The target is a peptidoglycan binding-like domain-containing protein from Paracoccaceae.

Target sequence: MINRRNILISAPAALLCAHAATAQSAGVTVEEVRAVFEQRDRGTRMMAQRGLQGEGYYTGPIDGAWGPGTAEAYRKLIASPRYQRHASGWTWSREAQVIDTLLFLNSDAFL

Starting nanobody binder, numbered sequentially along the chain like the target: QVQLQESGGGLVQAGGSLRLSCAASGTTSSIKTVGWYRQAPGKERELVAGIYTFGITAYADSVKGRFTISRDNAKNTVYLQMNSLKPEDTAVYYCAVQKVNRLANPDDADYWGQGTQVTVSS

Predicted complex (target, then binder):
């Protein structure tokens, strides 16, 4: 039943589909964030990790290295209601969306 | 309290170059990001390029490799160097600034310039 590609609507799938109006910006992936993270200088990479640490998503070393802890922290961020509310208004440039995700927890951190 | 003045638009032949400037005045210490946007007749406004406080840049796919955004902090001015121009780049170009370090949400733009026309002829 659930293994079929449901052309037919079931109640659990219909409830998930009822959230379709909010799902479009949930498309920024952890792999996309990794790609732009790795293009930054070490100071910027460490700053991103500090933002994740400050929110409680990251407990590893602040060393600018992308590891499983950093990846998991971004999965938690992307899944969070706060991020999803902001991302629902994203209509411009995919590259800007990915960079906005990378820096999400640093957007108000410094003047 | 921020005023933005675009300049550098005009008529140019396809394959040519233009450099747009966005000069900011007023309480400019609050500005985190600057974006260049464009709107062609009958189309929605779109982000062309942006620059964040840390010097990170983002581009629309249609201009990547041809356009370069940069800034001169001493002059409170952001530039858009547009090379290899095509007729499809014809639009009114606007700069906008944000008090947050984000570019993807149009609702984050706090101040807009009045725009400068770019026309690319073949």
């Amino acid at each position: 039943m659930i293994n079929r590609r449901n052309i037919l609507i079931s109640a659990p799938a219909a409830l998930l589909c009822a959230h379709a109006a909010t799902a479009q910006s949930a498309g920024v992936t952890v792999e996309e964030v990794r790609a732009v993270f790795e293009q930054r200088d070490r100071g910027t990479r460490m700053m991103a990790q500090r933002g994740l640490q400050g929110e409680g998503y990251y407990t590893g070393p602040i060393d600018g290295a992308w590891g499983p802890g950093t990846a998991e922290a971004y999965r938690k961020l992307i899944a969070s209601p706060r991020y999803q509310r902001h991302a629902s208004g994203w209509t411009w440039s995919r590259e800007a969306q990915v960079i906005d995700t990378l820096l999400f927890l640093n957007s108000d951190a410094f003047l | 309290q921020v005023q933005l003045q675009e300049s550098g638009g005009g008529l140019v032949q396809a394959g040519g170059s233009l450099r747009l400037s966005c000069a900011a005045s007023g309480t400019t210490s609050s500005i985190k990001t600057v974006g260049w946007y464009r709107q062609a007749p009958g189309k929605e406004r779109e982000l062309v390029a942006g620059i964040y406080t840390f010097g990170i840049t983002a581009y629309a796919d249609s201009v990547k490799g041809r356009f370069t955004i940069s800034r001169d902090n001493a002059k409170n001015t952001v530039y858009l160097q547009m090379n290899s121009l095509k007729p499809e780049d014809t639009a009114v170009y606007y700069c906008a600034v944000q008090k947050v370090n984000r570019l993807a949400n149009p609702d984050d733009a706090d101040y807009w310039g009045q725009g400068t026309q770019v026309t690319v002829s073949s």

All structures and binding effects described here are computed, and none has been measured.

The first mutant changes binder tyrosine 52 to asparagine in CDR2 and asparagine 101 to arginine in CDR3. Tyr52 packs against target Ile99 and Leu103 and hydrogen-bonds to Asp100 and the Ala96 backbone, while Asn101 pairs backbones with target Ser107. Predicted affinity decreases sharply, and no reliable complex emerges. Asparagine is probably too short to replace the tyrosine, although the arginine may also contribute.

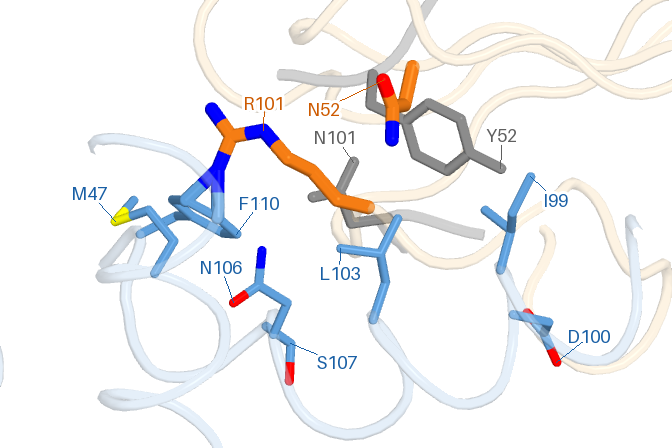
Asparagine 101 to arginine and tyrosine 52 to asparagine, with old side chains gray, new ones orange, and target residues, including Ile99, Asp100 and Ser107, blue. Here and below, any dashes link polar atoms that lie close in one sampled model; the discussion ignores those that don't recur across predictions.

Again from the starting design, tyrosine 52 goes to phenylalanine, phenylalanine 54 to methionine and asparagine 101 to serine. Binder Phe54, also in CDR2, rests on target Met47. The result is a large decrease in predicted affinity, with the binding position unresolved. Phenylalanine keeps the ring of Tyr52 but lacks its hydrogen-bonding hydroxyl, one plausible cause among the three.

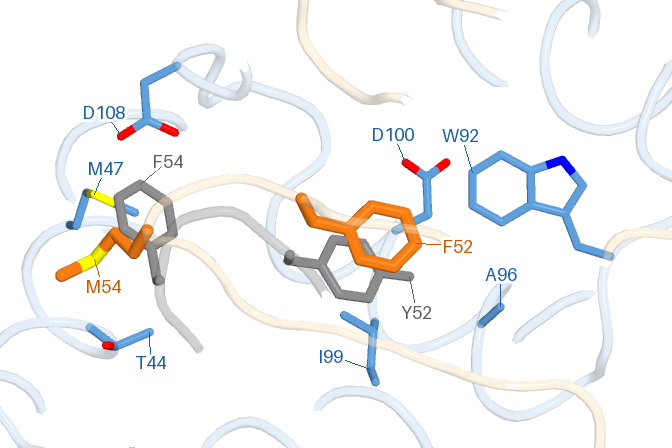
Tyrosine 52 to phenylalanine and phenylalanine 54 to methionine, with target Met47, Ala96 and Asp100.

The next mutant combines phenylalanine 54 to tryptophan, valine 100 to proline and asparagine 101 to leucine. The old residues respectively contact target Met47, graze Ser107 and Asp108, and bond to Ser107. Predicted affinity decreases steeply, and placement is uncertain. Proline may distort CDR3, or tryptophan may crowd target Met47.

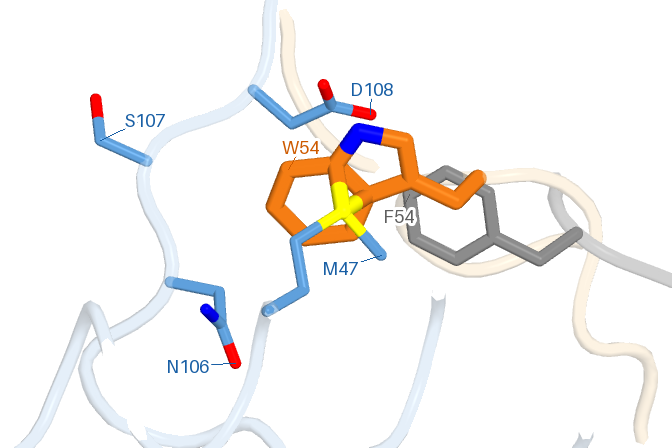
Phenylalanine 54 to tryptophan, with target Met47, Asn106, Ser107 and Asp108.

Phenylalanine 54 to leucine is tested with isoleucine 56 to methionine and valine 100 to phenylalanine. Binder Ile56 in CDR2 lies against target Arg40, Ile99 and Leu103, beside the Phe54 contact with Met47. Predicted affinity increases, and this mutant becomes the working design. Leu54 reaches target Thr44 as well as Met47, Met56 keeps all three partners, and Phe100 packs on target Ser107, though binder Tyr37 and Leu47 leave target Trp92. Flexible nonpolar side chains may fit the target's helices better, but credit cannot be divided.

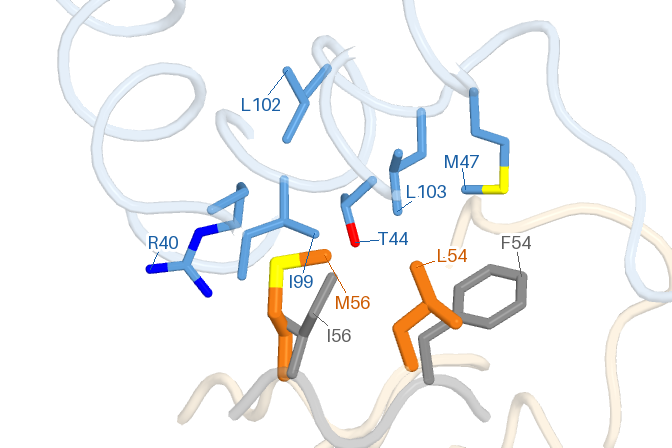
Isoleucine 56 to methionine and phenylalanine 54 to leucine, with target Arg40, Thr44, Met47, Ile99 and Leu103.

In CDR3, arginine 102 changes to threonine and aspartate 110 to leucine. Binder Arg102 contacts target His86 and Phe104 and lies near the like-charged Arg82, whereas Asp110 has no stable partner. Predicted affinity increases, so both substitutions enter the working design. The binder shifts: Thr102 settles against target Asp100, and binder Leu47 and Ala58 engage target Trp92. Leu110 makes no lasting contact. Relief of charge repulsion is a likely contributor, though it is not isolated.

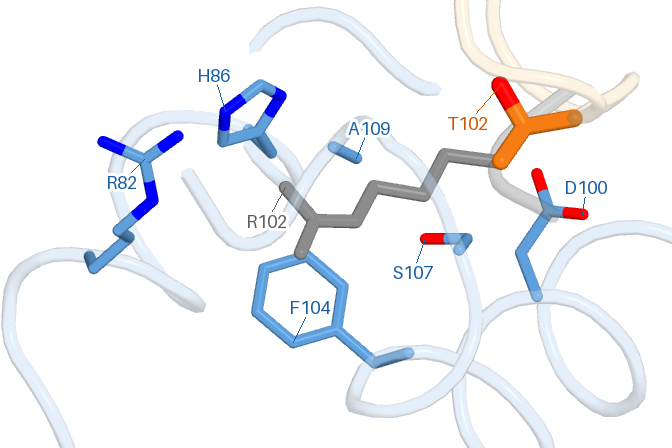
Arginine 102 to threonine, with target Arg82, His86, Asp100 and Phe104.

Alanine 58 to serine in CDR2 is paired with alanine 104 to glutamate in CDR3. Binder Ala58 touches target Trp92, Glu95 and Ala96. Ala104 nestles among target Trp90, Ala96, Gln97 and Asp100, its backbone bonding to Thr91, Trp92 and Asp100. A large decrease in predicted affinity follows, without a dependable structure. Glutamate probably brings excess bulk and a negative charge next to target Asp100.

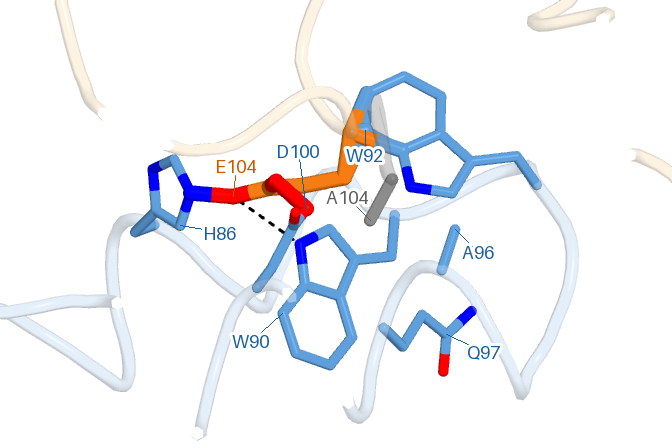
Alanine 104 to glutamate, with target Trp90, Trp92, Gln97 and Asp100.

Another mutant carries tyrosine 52 to valine, threonine 57 to proline and leucine 103 to proline. Tyr52 still bonds to target Ala96 and Asp100, and Thr57 in CDR2 brushes target Glu95 and Ile99. Binder Leu103 in CDR3 packs on target Trp92 and makes a backbone hydrogen bond to Asp100. Predicted affinity decreases greatly, and the complex is poorly defined. Valine lacks a hydroxyl and proline a backbone NH, so both bonds to target Asp100 may be lost.

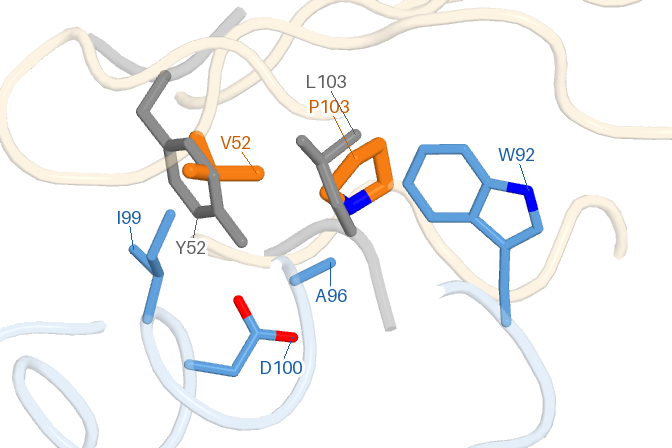
Tyrosine 52 to valine and leucine 103 to proline, overlaid on the working design's pose, with target Trp92, Ala96 and Asp100.

Threonine 102 to tyrosine and leucine 103 to lysine replace the binder side chains resting on target Asp100 and Trp92, respectively. Predicted affinity decreases sharply, leaving no trustworthy placement. Tyrosine may be too large here, and lysine would put a charge into a nonpolar contact.

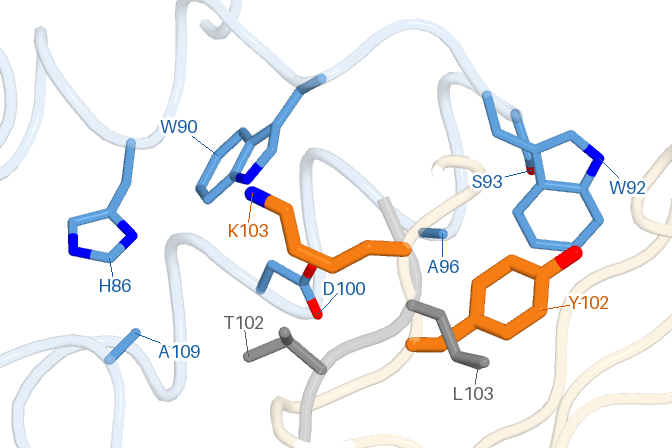
Threonine 102 to tyrosine and leucine 103 to lysine, overlaid on the working design's pose, with target Trp92 and Asp100.

Tyrosine 52 to tryptophan accompanies tyrosine 59 to aspartate and leucine 103 to alanine. The backbone of binder Tyr59 in CDR2 bonds to target Ser93, while the other two residues both bond to target Asp100. The decrease in predicted affinity is large. In a shifted complex, Trp52 packs broadly and still bonds to target Asp100, but not to Ala96. Asp59 has no stable contact, and Ala103 no longer reaches target Trp92. These losses apparently outweigh the added packing.

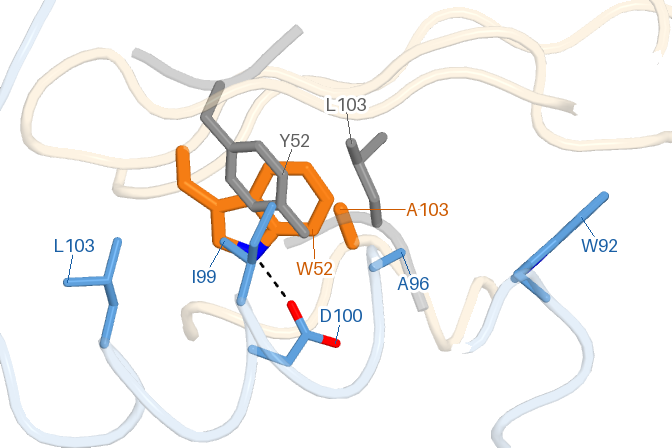
Tyrosine 52 to tryptophan and leucine 103 to alanine, with target Trp92, Ala96, Ile99 and Asp100.

Next, alanine 58 goes to isoleucine and asparagine 105 to tyrosine. Binder Ala58 sits against target Trp92, Glu95 and Ala96, and Asn105 in CDR3 bonds to the target's Gly89 backbone. Predicted affinity decreases steeply, and no convincing complex forms. Both replacements add bulk, which these close approaches may not accommodate.

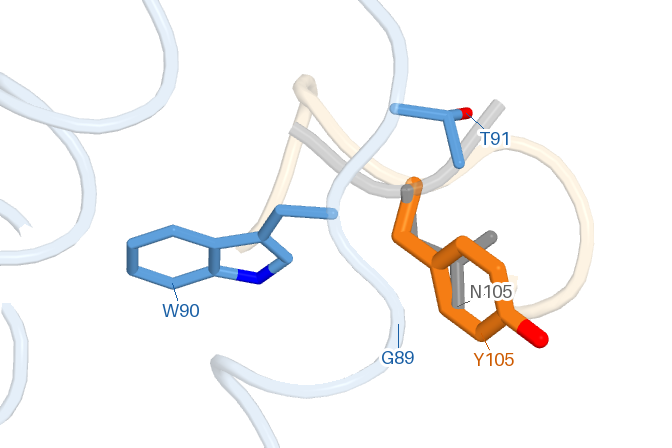
Asparagine 105 to tyrosine, with target Gly89, Trp90 and Thr91.

Three CDR3 substitutions follow: phenylalanine 100 to leucine, threonine 102 to aspartate and asparagine 105 to isoleucine. Binder Phe100 now lies on target His86, Asp108 and Ala109, with Thr102 on target Asp100 and Asn105 on Gly89. There is a large decrease in predicted affinity, and the binder's position is unclear. Repulsion between the new aspartate and target Asp100 is one likely factor.

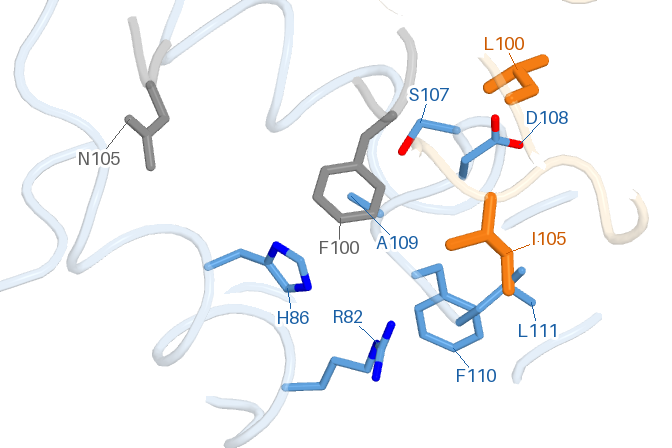
Phenylalanine 100 to leucine and asparagine 105 to isoleucine, overlaid on the working design's pose, with target His86, Asp108 and Ala109.

Within CDR2, glycine 50 becomes threonine, leucine 54 reverts to phenylalanine and threonine 57 becomes isoleucine. All three touch the target only lightly: Gly50 at Trp92, Leu54 at Thr44, Met47 and Leu103, and Thr57 at Glu95 and Ile99. Predicted affinity decreases greatly, with no reliable structure. Such slight contacts do not explain the result, although a side chain at position 50 might crowd target Trp92.

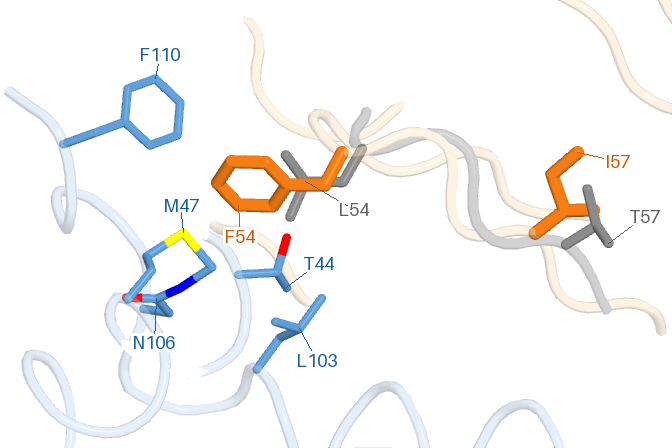
Leucine 54 to phenylalanine and threonine 57 to isoleucine, with target Thr44, Met47 and Leu103.

Tyrosine 52 to arginine is combined with threonine 57 to histidine and phenylalanine 100 to tyrosine. The old residues respectively contact target Ala96, Ile99 and Asp100, skim Glu95 and Ile99, and cover His86, Asp108 and Ala109. Predicted affinity decreases sharply, and placement is unresolved. Arginine could pair with target Asp100, but probably cannot reproduce the fit of the tyrosine ring.

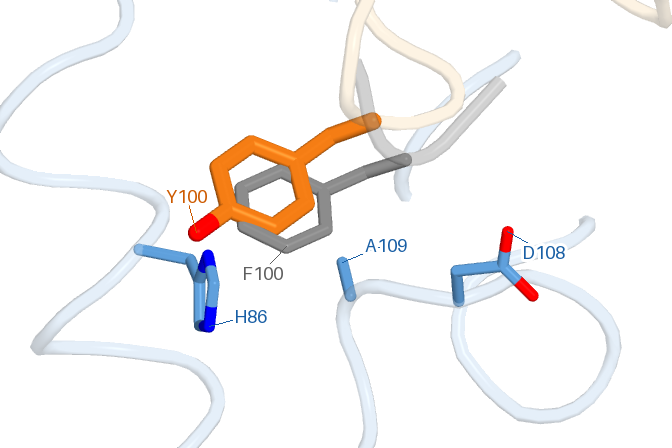
Phenylalanine 100 to tyrosine, overlaid on the working design's pose, with target His86, Asp108 and Ala109.

A further mutant changes threonine 53 to valine and alanine 104 to phenylalanine. Binder Thr53 in CDR2 has no stable contact, whereas Ala104 is enclosed by target Trp90, Ala96, Gln97 and Asp100. A steep decrease in predicted affinity results. The binder moves, Phe104 keeps only its backbone bond to target Asp100, and Asn105 leaves target Gly89. Val53 still has no partner, so the likelier cause is a ring too large for the alanine's pocket.

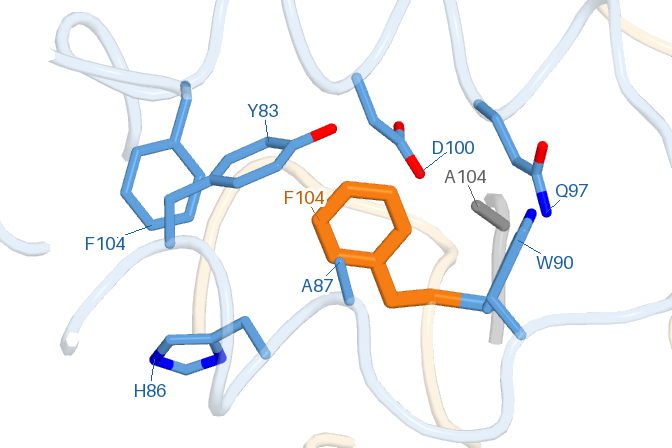
Alanine 104 to phenylalanine, with target Trp90, Gln97 and Asp100.

Methionine 56 to tryptophan, alanine 58 to tyrosine and leucine 103 to histidine are tested together. Met56 packs on target Arg40, Ile99 and Leu103, while binder Ala58 and Leu103 both touch target Trp92. Predicted affinity decreases greatly, and the complex is uncertain. Three rigid rings may overfill surfaces already covered by aliphatic side chains.

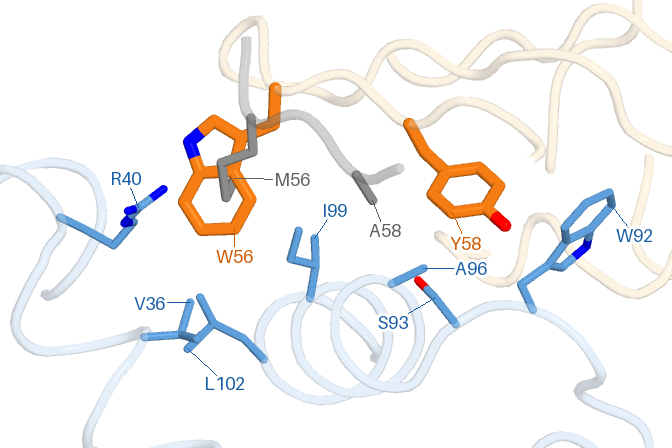
Methionine 56 to tryptophan and alanine 58 to tyrosine, with target Arg40, Trp92, Ala96 and Ile99.

Threonine 57 to methionine joins asparagine 101 to leucine and leucine 103 to phenylalanine. Thr57 grazes target Glu95 and Ile99, Asn101 now hydrogen-bonds to target Asp108, and binder Leu103 contacts target Trp92 and Asp100. Predicted affinity shows a large decrease. In the shifted complex, Met57 remains peripheral, Leu101 touches target Asn106, and Phe103 keeps target Trp92. Hydrogen bonds from positions 101 and 103 disappear, as does that from Tyr52 to target Ala96, and nonpolar packing seemingly fails to compensate.

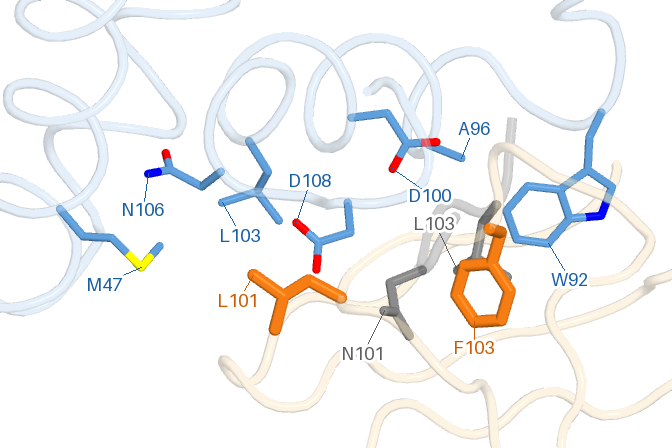
Asparagine 101 to leucine and leucine 103 to phenylalanine, with target Trp92, Asp100, Asn106 and Asp108.

In the binder's CDR3, glutamine 98 goes to arginine, asparagine 105 to glycine and aspartate 108 to arginine. Of these, only Asn105 has a stable contact, with target Gly89. Predicted affinity increases, making this the working design. Gly105 only skims the target, and neither arginine finds a steady partner. However, Lys32 in CDR1 gains a salt bridge to target Asp108, and Thr102 reaches target Phe110. The benefit may be indirect, from a more flexible loop or from positive charge complementing the target's acidic residues.

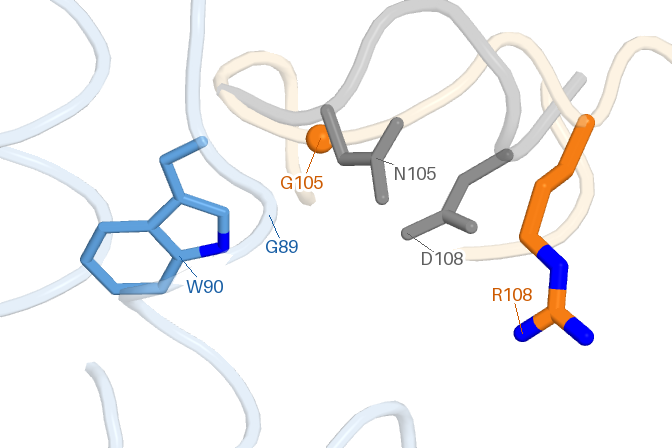
Asparagine 105 to glycine and aspartate 108 to arginine, with target Gly89 and Trp90.

On this background, tyrosine 52 and leucine 103 each change to isoleucine, and glycine 105 to arginine. The first two bond to target Asp100 and pack on Ile99 and Trp92, respectively, while Gly105 lies lightly against target Gly89, Trp90 and Asp100. Predicted affinity decreases sharply. Ile103 adds packing on target Ala96 and Ile99, and Arg105 touches target Trp90, but Ile52 makes no hydrogen bonds. Their loss probably matters, together with that of the Lys32 salt bridge and the bond from Ala104 to target Thr91.

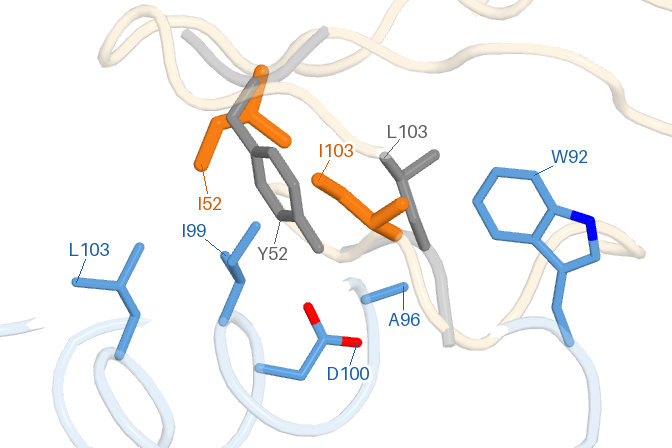
Leucine 103 to isoleucine and tyrosine 52 to isoleucine, with target Trp92, Ala96, Ile99 and Asp100.

The working design therefore stands as the best overall, carrying Leu54, Met56, Arg98, Phe100, Thr102, Gly105, Arg108 and Leu110. Its interface is modelled with confidence, and its predicted affinity is far above the starting design's.

Final sequence: QVQLQESGGGLVQAGGSLRLSCAASGTTSSIKTVGWYRQAPGKERELVAGIYTLGMTAYADSVKGRFTISRDNAKNTVYLQMNSLKPEDTAVYYCAVRKFNTLAGPDRALYWGQGTQVTVSS

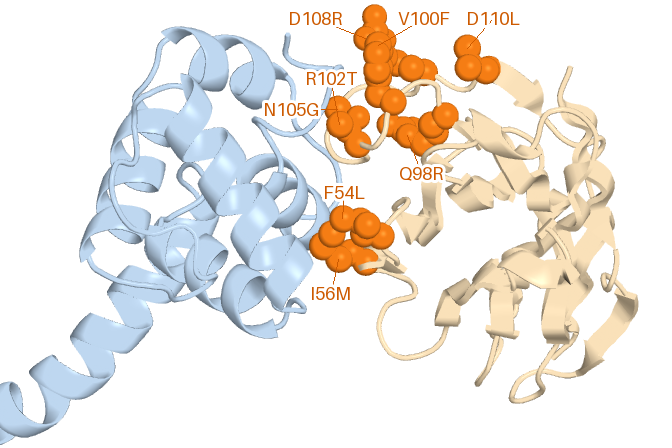
The whole final complex, with the target pale blue, the binder pale orange, and side chains that differ from the start as orange spheres.

The predictions favor a binder that hydrogen-bonds to target Asp100 and packs around target Trp92. At the binder's core, they favor tyrosine at 52 for its ring and hydroxyl, leucine at 103, and alanines at 58 and 104, where space appears tight. Asparagine is preferred at 101. Every mutant altering one of these positions has much lower predicted affinity, though always with other substitutions present. Binder Leu47 and Ala60 also pack on target Trp92, and Lys32 and Lys64 pair with target Asp108 and Glu95.

Around this core, the predictions favor flexible nonpolar residues at binder positions 54 and 56, phenylalanine at 100, a small neutral residue at 102 and glycine at 105. They disfavor charge at 102, bulk at 58, 104 or 105, proline in the contacting loops, and trading the central hydrogen bonds for extra packing.